# Editing a minibinder against a SnoaL-like protein

The target was a SnoaL-like domain-containing protein from Bacteroidota.

Target sequence: MNINSKTRTVVIVILMLVSFTNQSMAQGAKMQVKTANDNRQVVDSFFSAMEEQKFEVIKEIFAENAVQLLPYAPEGFPNRLEGSEAIYKQFSGLNAYFGQMKFTREIFATEVPNFFFVKFKGDMEVKSGGNYKNDYLATFKLKNGKIIEYAEYFNPIVMAKTFGIKLN

Starting binder sequence: DSEELKEIFEAIESFLFRAMMYLMYMKAKAEEDGDEEAAELLAELIEIVQKIFSRIDEAYDKFEEEEE

Backbone model:
């Protein structure tokens, strides 16, 4: 009699502990999904900030020690920037020579956590006349909701032709 | 101090990056305006900056390698 009562009490306690554990695991999974969606929004906001010329956002979304890489930069061209201040100055300086910019993008989450692959096209008004159009691949690595590495694979042949630059 | 020198190289590299971008724009503008003399001068300046950047980049890689 009391054995059955104690057995029901233990089972109820075990079921309550299992339910609490499952709820904690489910909330952890929801936090991971929310974090991944938030990181995708950070990546998209980089492009929106450029299109809207809200360059202060660039400084907010890049980590202080972030790095920008340009792996396809030609010899003698800048191929890296270190620090969010340098990265911000680069992008905020674009309004000196570009007008309206459009970035048509496809953002892919990868199996590597916090790592995104992006295919995008840029179409930028050149204030002196014409448009600069290019095709890009990019990767974004994030930590704690901020970009720590941005690798931009622009087409260097298109860039050189557009600006009349000699390539080696 | 190698940390101070690295910070100086990074600042110079950042400045040269922005300078290169602006020179490229000015050259394109000179060509659109039909100012061939300005375009040729700007092309020469771009080449000079390319050489400077390459040497700074080599120096930066040398110091980064030593810290790894």
């Amino acid at each position: 009699m009391n054995i059955n009562s104690k057995t029901r009490t233990v089972v109820i306690v075990i079921l309550m502990l299992v339910s609490f554990t499952n709820q904690s695991m489910a909330q952890g999974a929801k936090m991971q999904v929310k974090t991944a969606n938030d990181n995708r929004q950070v990546v998209d906001s980089f492009f929106s900030a450029m299109e809207e010329q809200k360059f202060e956002v660039i400084k907010e979304i890049f980590a202080e020690n972030a790095v920008q890489l340009l792996p396809y930069a030609p010899e003698g061209f800048p191929n890296r920037l270190e620090g969010s201040e340098a990265i911000y100055k680069q992008f905020s300086g674009l309004n000196a020579y570009f007008g309206q910019m459009k970035f048509t993008r496809e953002i892919f989450a990868t199996e590597v956590p916090n790592f995104f692959f992006v295919k995008f096209k840029g179409d930028m008004e050149v204030k002196s006349g014409g448009n600069y159009k290019n095709d890009y691949l990019a990767t974004f690595k994030l930590k704690n909701g901020k970009i720590i590495e941005y690798a931009e694979y622009f087409n260097p042949i298109v860039m050189a032709k557009t600006f009349g630059i000699k390539l080696n | 101090d190698s940390e101070e020198l690295k910070e100086i190289f990074e600042a110079i590299e950042s400045f040269l990056f922005r300078a290169m971008m602006y020179l490229m724009y000015m050259k394109a503008k000179a060509e659109e305006d039909g100012d061939e003399e300005a375009a040729e001068l700007l092309a020469e300046l771009i080449e000079i900056v390319q050489k400077i950047f390459s040497r700074i980049d080599e120096a930066y890689d040398k110091f980064e390698e030593e810290e790894e």

All structures and binding effects described here were inferred by computation, and none was measured.

## Design 1

The starting binder received F17→W and E32→H on helix 1 and D57→A on helix 2, which together were predicted to diminish binding. Neither sequence could be placed reliably on the target, so there were no contacts to explain the difference. The starting binder remained the parent, the sequence on which the next edits were made.

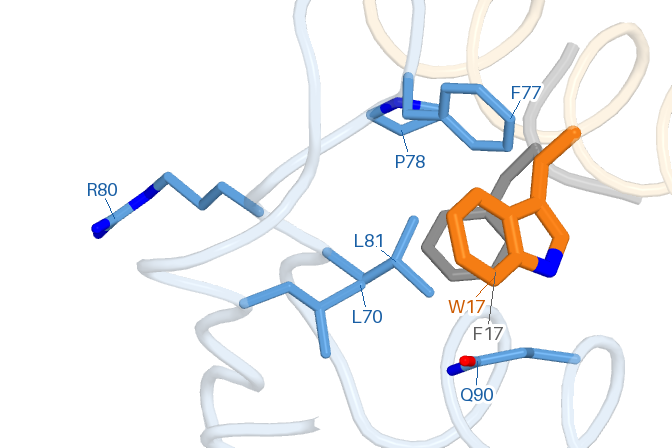
The binder's F17→W edit is shown with target L70, P78, L81 and Q90, with the old side chain gray, the new one orange and the target's residues blue. Only one of the repeated predictions is pictured each time, with dashes for its possible hydrogen bonds; a bond that most other predictions lack is treated as absent in the text.

## Design 2

A single edit on helix 1, K27→H, was predicted to boost binding. The binder now took up a defined position, with H27 hydrogen-bonded to the backbone of target F163 and resting against target G164. Glycine leaves the main chain accessible, and a compact imidazole may have suited that surface better than a long, flexible, charged lysine. This design became the parent.

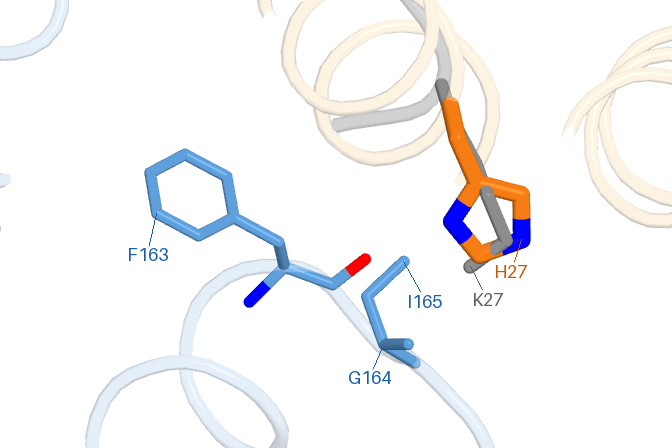
The binder's K27→H edit is shown with target F163, G164 and I165.

## Design 3

Combining F17→H and Y22→K on helix 1 gave a far poorer predicted binder. In the parent, F17 nestled among target L70, P78, L81 and Q90, while Y22 lay against target Y97. The variant had no dependable placement. Histidine was probably too small and polar for that largely hydrophobic patch, and lysine removed an aromatic partner for Y97, but the two effects could not be separated. Neither edit was kept.

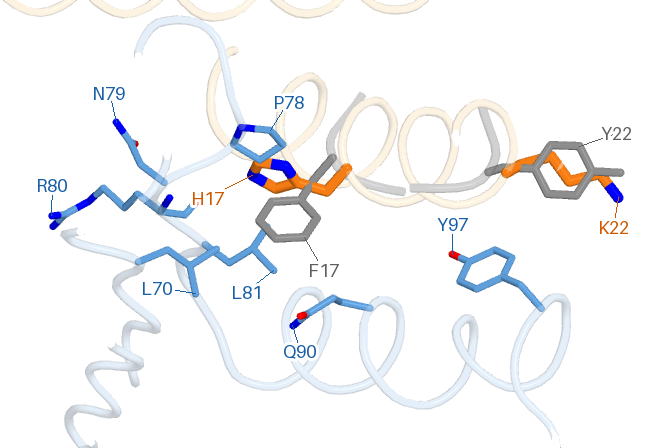
The binder's F17→H and Y22→K edits are laid onto the parent's pose, with target L70, P78, L81, Q90 and Y97.

## Design 4

Y25→F on helix 1, with I46→R and E64→K on helix 2, produced a better predicted binder. Binder Y25 had contacted target Y97, V126, K127 and S128, hydrogen-bonding to the S128 backbone. F25 instead sat among target L94, Y97, F98 and F163, suggesting that losing the hydroxyl let the ring settle into a hydrophobic pocket. Its neighbors adjusted too: binder M21 and Y22 moved from target Y97 to G93, binder A28 met Y97, and binder M24 left target M159.

Neither helix 2 position had previously held a steady contact. R46 now leaned on target F77, while K64 came near the like charge of target R80. The reseated ring seemed the likeliest source of the gain, although no design isolated it. All three edits were carried forward.

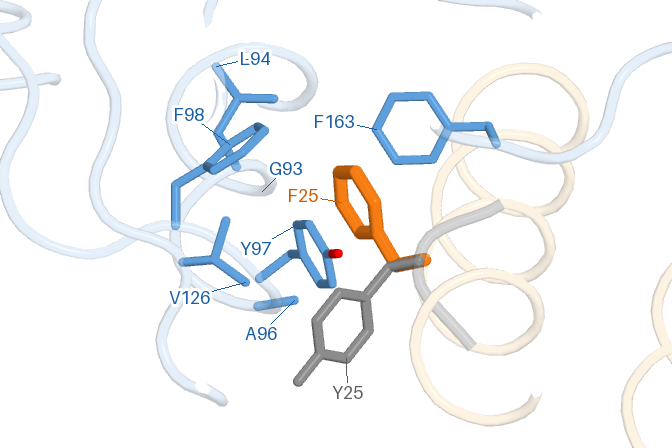
The binder's Y25→F edit is shown with target L94, Y97, F98, V126 and F163.

## Design 5

Swapping the charges near the end of helix 1, through K29→E and E32→K, was predicted to boost binding. Binder K29 had made no lasting contact, whereas E29 lay against target Y97 and hydrogen-bonded to target S128. Binder K32 retained the hydrogen bond that E32 had made to S128 and also bonded to the backbone of target G129. Lysine can donate to a backbone carbonyl, which a charged glutamate cannot, so the swap plausibly matched donors and acceptors better to this stretch of the target. Both edits passed into the new parent.

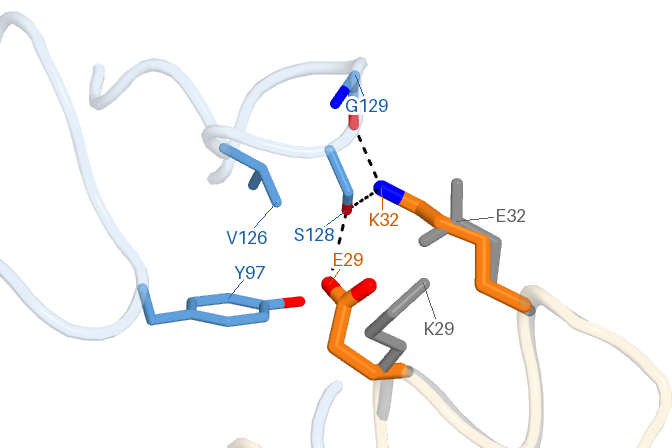
The binder's K29→E and E32→K edits are shown with target Y97, V126, S128 and G129.

## Design 6

With F17→Y and K32→E, the design was a poorer predicted binder than its parent. Binder Y17 preserved the ring's contacts with target L70, P78, L81 and Q90 and added a hydrogen bond to Q90. Farther along helix 1, E32 only grazed target S128, and the hydrogen bonds to S128 and G129 disappeared. That loss may have outweighed the new bond, though putting a hydroxyl in a mostly nonpolar site could also have carried a cost. The parent was retained.

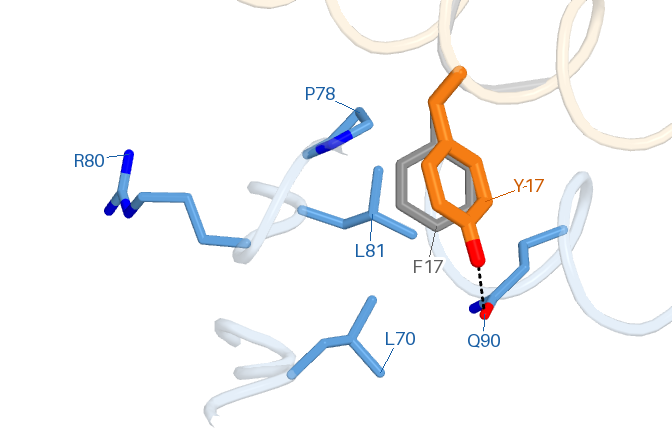
The binder's F17→Y edit is shown with target L70, P78, L81 and Q90.

## Design 7

R18→E and Y22→D on helix 1, together with R46→H on helix 2, were predicted to diminish binding sharply. The parent's R18 touched target K89 despite their like charges, its Y22 covered target G93 and A96, and its R46 met target F77. The variant found no well-defined position. Glutamate might have been expected to complement K89, but any such benefit was hidden. One plausible cost was setting a short, charged aspartate against a nonpolar stretch of target helix. The edits were dropped.

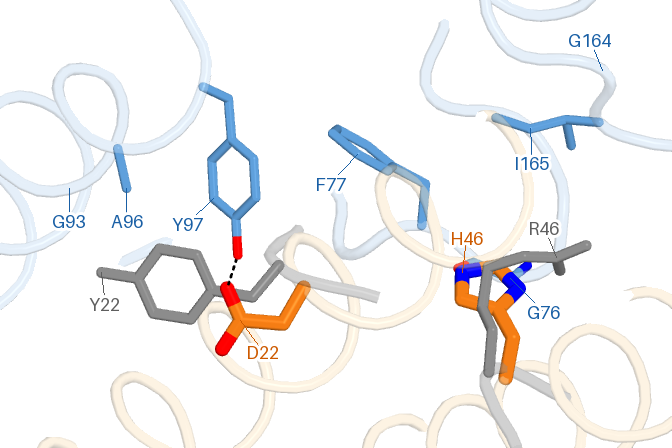
The binder's Y22→D and R46→H edits are shown with target F77, G93, A96 and Y97.

## Design 8

The helix 1 edits E10→D and F25→L made a much poorer predicted binder. D10 touched target E82 and, like E10, placed a negative charge beside it. Binder L25 still reached target Y97, F98 and F163 but no longer met L94, and binder Y22 lost target A96. Leucine probably filled the pocket less completely than the broad phenyl ring, although D10 may have shared the blame. A new salt bridge from binder K6 to E82 and a contact between binder M20 and target F77 did not compensate, and the parent stood.

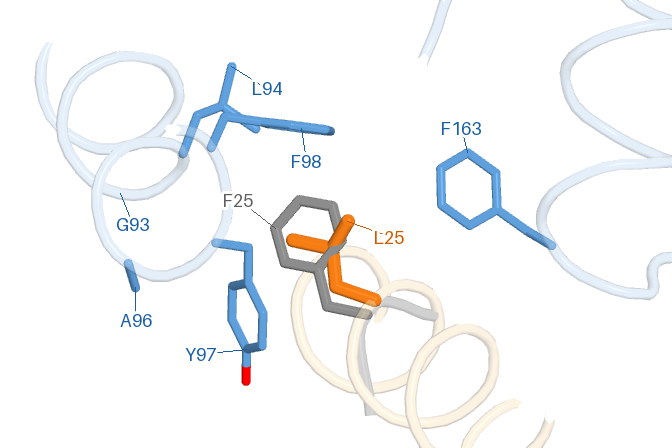
The binder's F25→L edit is shown with target L94, Y97, F98 and F163.

## Design 9

M21→I and K32→Y, both on helix 1, were predicted to diminish binding greatly. In the parent, M21 lay along target Q90 and G93, and K32 hydrogen-bonded to target S128 and G129. No reliable complex emerged for the variant. A β-branched isoleucine may have fitted poorly where flexible methionine ran close to the target helix, and tyrosine was unlikely to reproduce lysine's bonding geometry. Neither edit went forward.

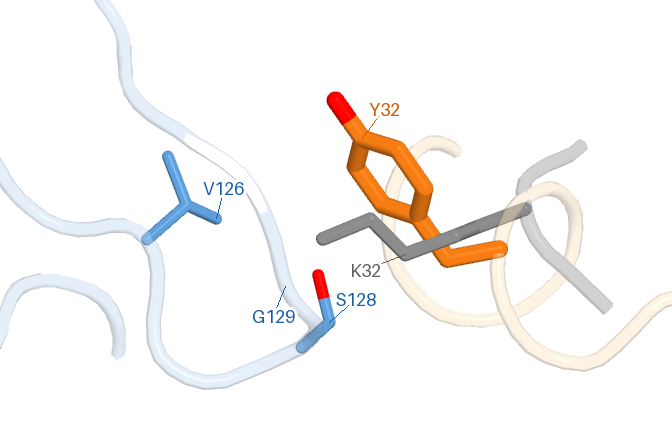
The binder's K32→Y edit is shown with target V126, S128 and G129.

## Design 10

Pairing E10→P on helix 1 with F53→Q on helix 2 yielded a poorer predicted binder. P10 removed the like charge near target E82 but hardly reached that residue, and proline tends to disturb a helix. Binder F53 had rested on target P78, which Q53 only brushed. Aromatic faces pair well with proline rings, so either edit could have been costly. Binder M20 and Q50 picked up contacts with target F77 and G76, respectively, but the design did not replace the parent.

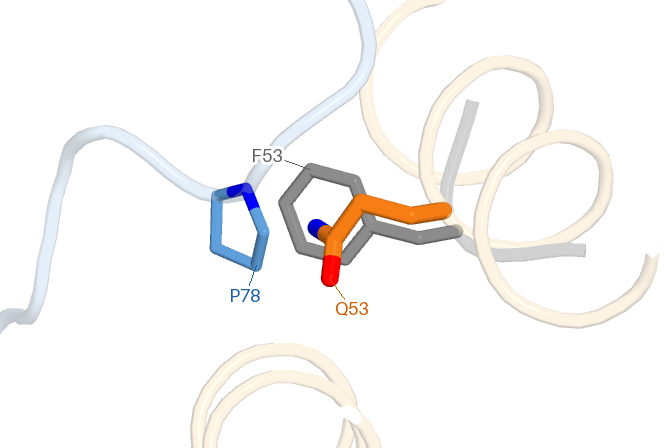
The binder's F53→Q edit is shown with target P78.

## Design 11

The design carrying M21→K and F25→L was a far poorer predicted binder. It could not be positioned with confidence, whereas the parent's M21 had met target Q90 and G93 and its F25 had occupied the pocket beside target L94. These binder positions lay one turn apart on helix 1, so adding a charge at one and removing a ring at the other probably disrupted a continuous hydrophobic surface. F25→L had also accompanied the large loss in design 8, though again with another edit. The parent was unchanged.

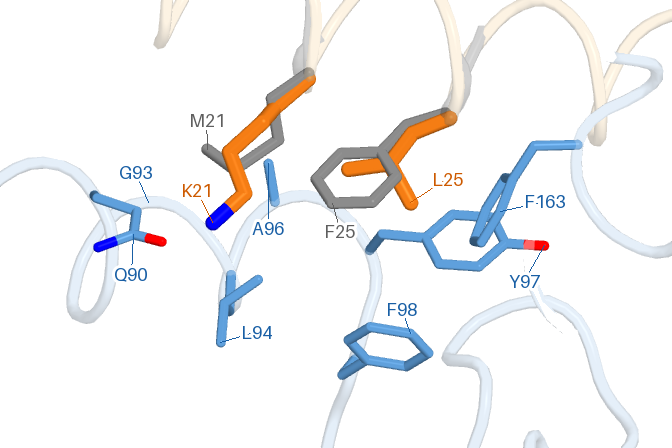
The binder's M21→K and F25→L edits are laid onto the parent's pose, with target Q90, G93, L94, Y97, F98 and F163.

## Design 12

On its own, A28→L on helix 1 was predicted to diminish binding severely. Binder A28 had tucked against target Y97 and F163, while L28 touched only F163. The effects spread along the helix: binder M21 and Y22 lost target G93, and binder F25 lost target L94, although binder Y22 and E29 gained contacts with target Y97 and S128, respectively. Leucine seemed to act as a wedge, holding the helix off a surface that alanine let it approach closely. A28 was kept.

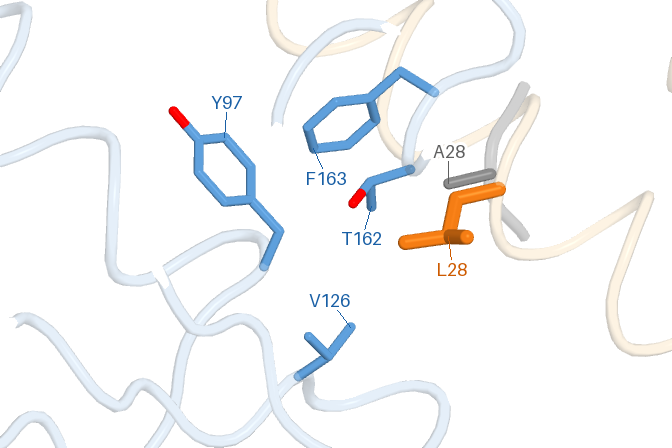
The binder's A28→L edit is shown with target Y97, V126, T162 and F163.

## Design 13

Y22→F on helix 1 and F53→W on helix 2 left predicted binding about the same. Binder W53 extended the old contact with target P78 to F77 and R80. Nearby, binder E13 formed a salt bridge with R80, and binder S14 met target A86. However, F22 gave up tyrosine's contacts with target G93 and A96 and merely skimmed Y97, while binder M21, F25 and A28 lost target G93, L94 and Y97, respectively. Gains in one region apparently offset losses in the other, and the parent stayed.

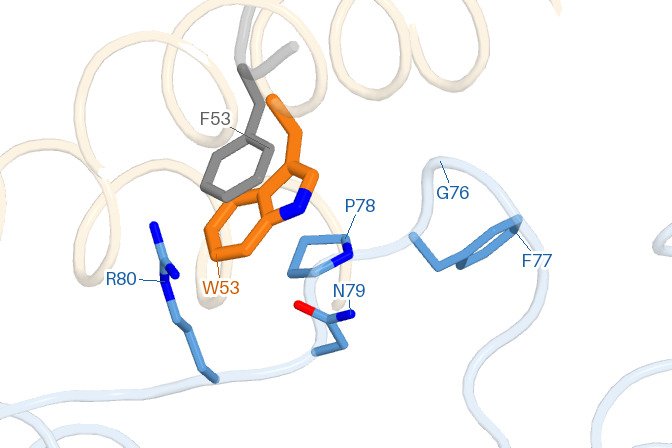
The binder's F53→W edit is shown with target F77, P78 and R80.

## Design 14

Y22→F combined with A28→I was predicted to diminish binding. Binder F22 again left target G93 and A96 for a marginal contact with Y97, and binder I28 kept target F163 but lost Y97. The binder shifted, bringing its M20 onto target G76 and F77 and its F25 onto target V126, while pulling its F17 away from target L70, L81 and Q90. Given design 12, extra bulk at position 28 was the likelier cause, although F22 may have contributed. Both edits were discarded.

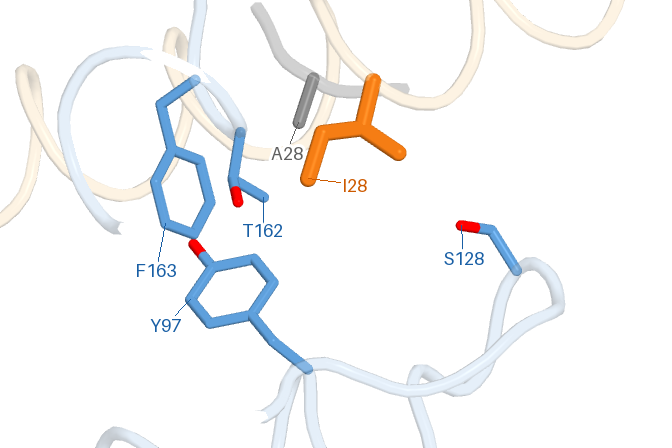
The binder's A28→I edit is shown with target Y97, S128, T162 and F163.

## Design 15

E10→Q on helix 1 and F53→Y on helix 2 gave a better predicted binder. Where E10 had set a negative charge near target E82, neutral Q10 lay against that residue and hydrogen-bonded to it. Binder Y53 preserved the aromatic contact with target P78. Elsewhere, binder S14 met target A86, binder Q50 met target G76, and binder D57 formed a salt bridge with target R80. Exchanging repulsion for a hydrogen bond offered the simplest explanation, but the edits were not tested separately. This design became the parent.

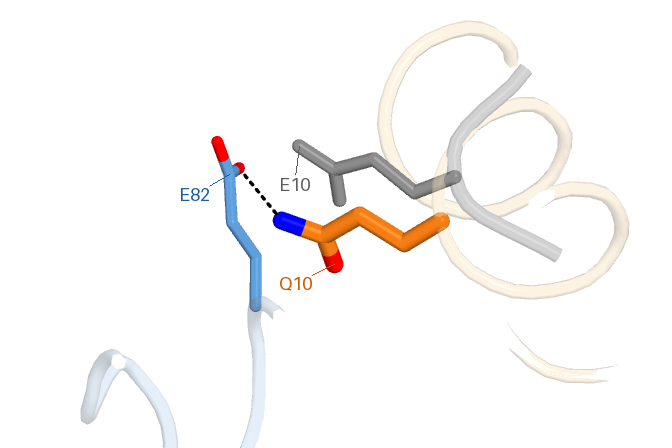
The binder's E10→Q edit is shown with target E82.

## Design 16

Together, F17→H and A28→Y on helix 1 were predicted to diminish binding greatly. H17 retained target P78, L81 and Q90 but lost L70. Binder Y28 left target Y97, contacting V126, T162 and F163 and hydrogen-bonding to the G129 backbone. The binder moved as well: its M21 and Y22 came off target G93 and its E29 off Y97, despite new contacts with target Y97, S128 and G129. The departure from G93 echoed design 12 and suggested crowding at position 28, perhaps compounded by the polar ring at 17. Neither edit was retained.

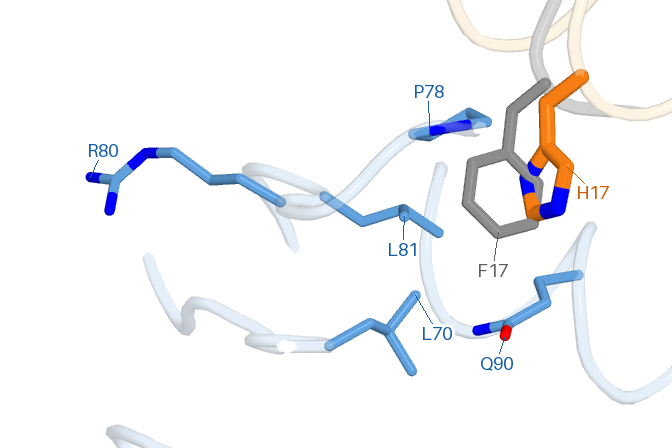
The binder's F17→H edit is shown with target L70, P78, L81 and Q90.

## Design 17

M21→S and F25→D on helix 1, with Y60→Q on helix 2, resulted in a far poorer predicted binder. The parent's M21 had covered target G93, its F25 had filled the hydrophobic pocket, and its Y60 had hydrogen-bonded to target E82. The variant's placement was too uncertain to assign contacts. Burying a carboxylate among target L94, Y97, F98 and F163 would probably have been costly, and the other edits may have removed further support. The parent was kept.

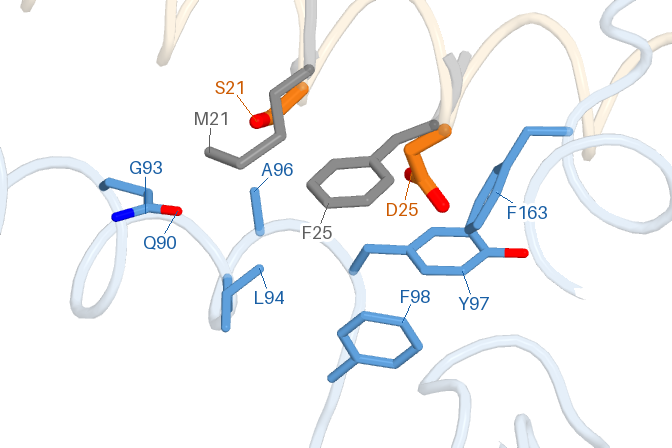
The binder's M21→S and F25→D edits are shown with target G93, L94, Y97, F98 and F163.

## The final binder and what the target favored

Design 15 was the best overall, a far better predicted binder than the start, with a confidently modelled interface. It carried E10→Q, Y25→F, K27→H, K29→E, E32→K, I46→R, F53→Y and E64→K.

Final binder sequence: DSEELKEIFQAIESFLFRAMMYLMFMHAEAEKDGDEEAAELLAELREIVQKIYSRIDEAYDKFKEEEE

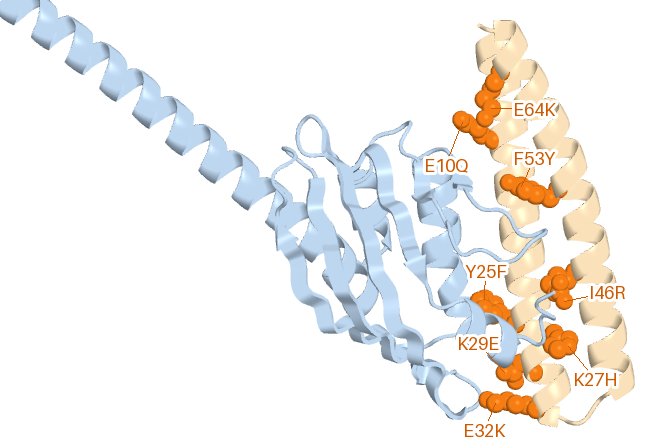
The whole final complex is shown with the target pale blue, the binder pale orange and the side chains that differ from the start as orange spheres.

The predictions favored a close-fitting hydrophobic face on binder helix 1. It was anchored by F17 against target L70, P78, L81 and Q90, and by F25 among target L94, Y97, F98 and F163. Between them, a flexible methionine at 21 and a tyrosine at 22 covered the target helix around G93, while a small alanine at 28 appeared to allow close approach.

Around that core, the models favored matched polar groups: neutral Q10 facing target E82, H27 at the backbone of target F163, and E29 and K32 toward target S128 and G129. Helix 2 lent support through an aromatic ring at 53 on target P78, R46 and Q50 against target F77, Y60 at target E82, and the acidic D57 and D61 paired with target R80.

The predictions argued against bulk at binder position 28, histidine at 17, a smaller or charged side chain at 25, charges at 21 or 22, and an acid or proline at 10. Only K27→H and A28→L were tested alone, so the other preferences remained inferences from combined edits and modelled contacts.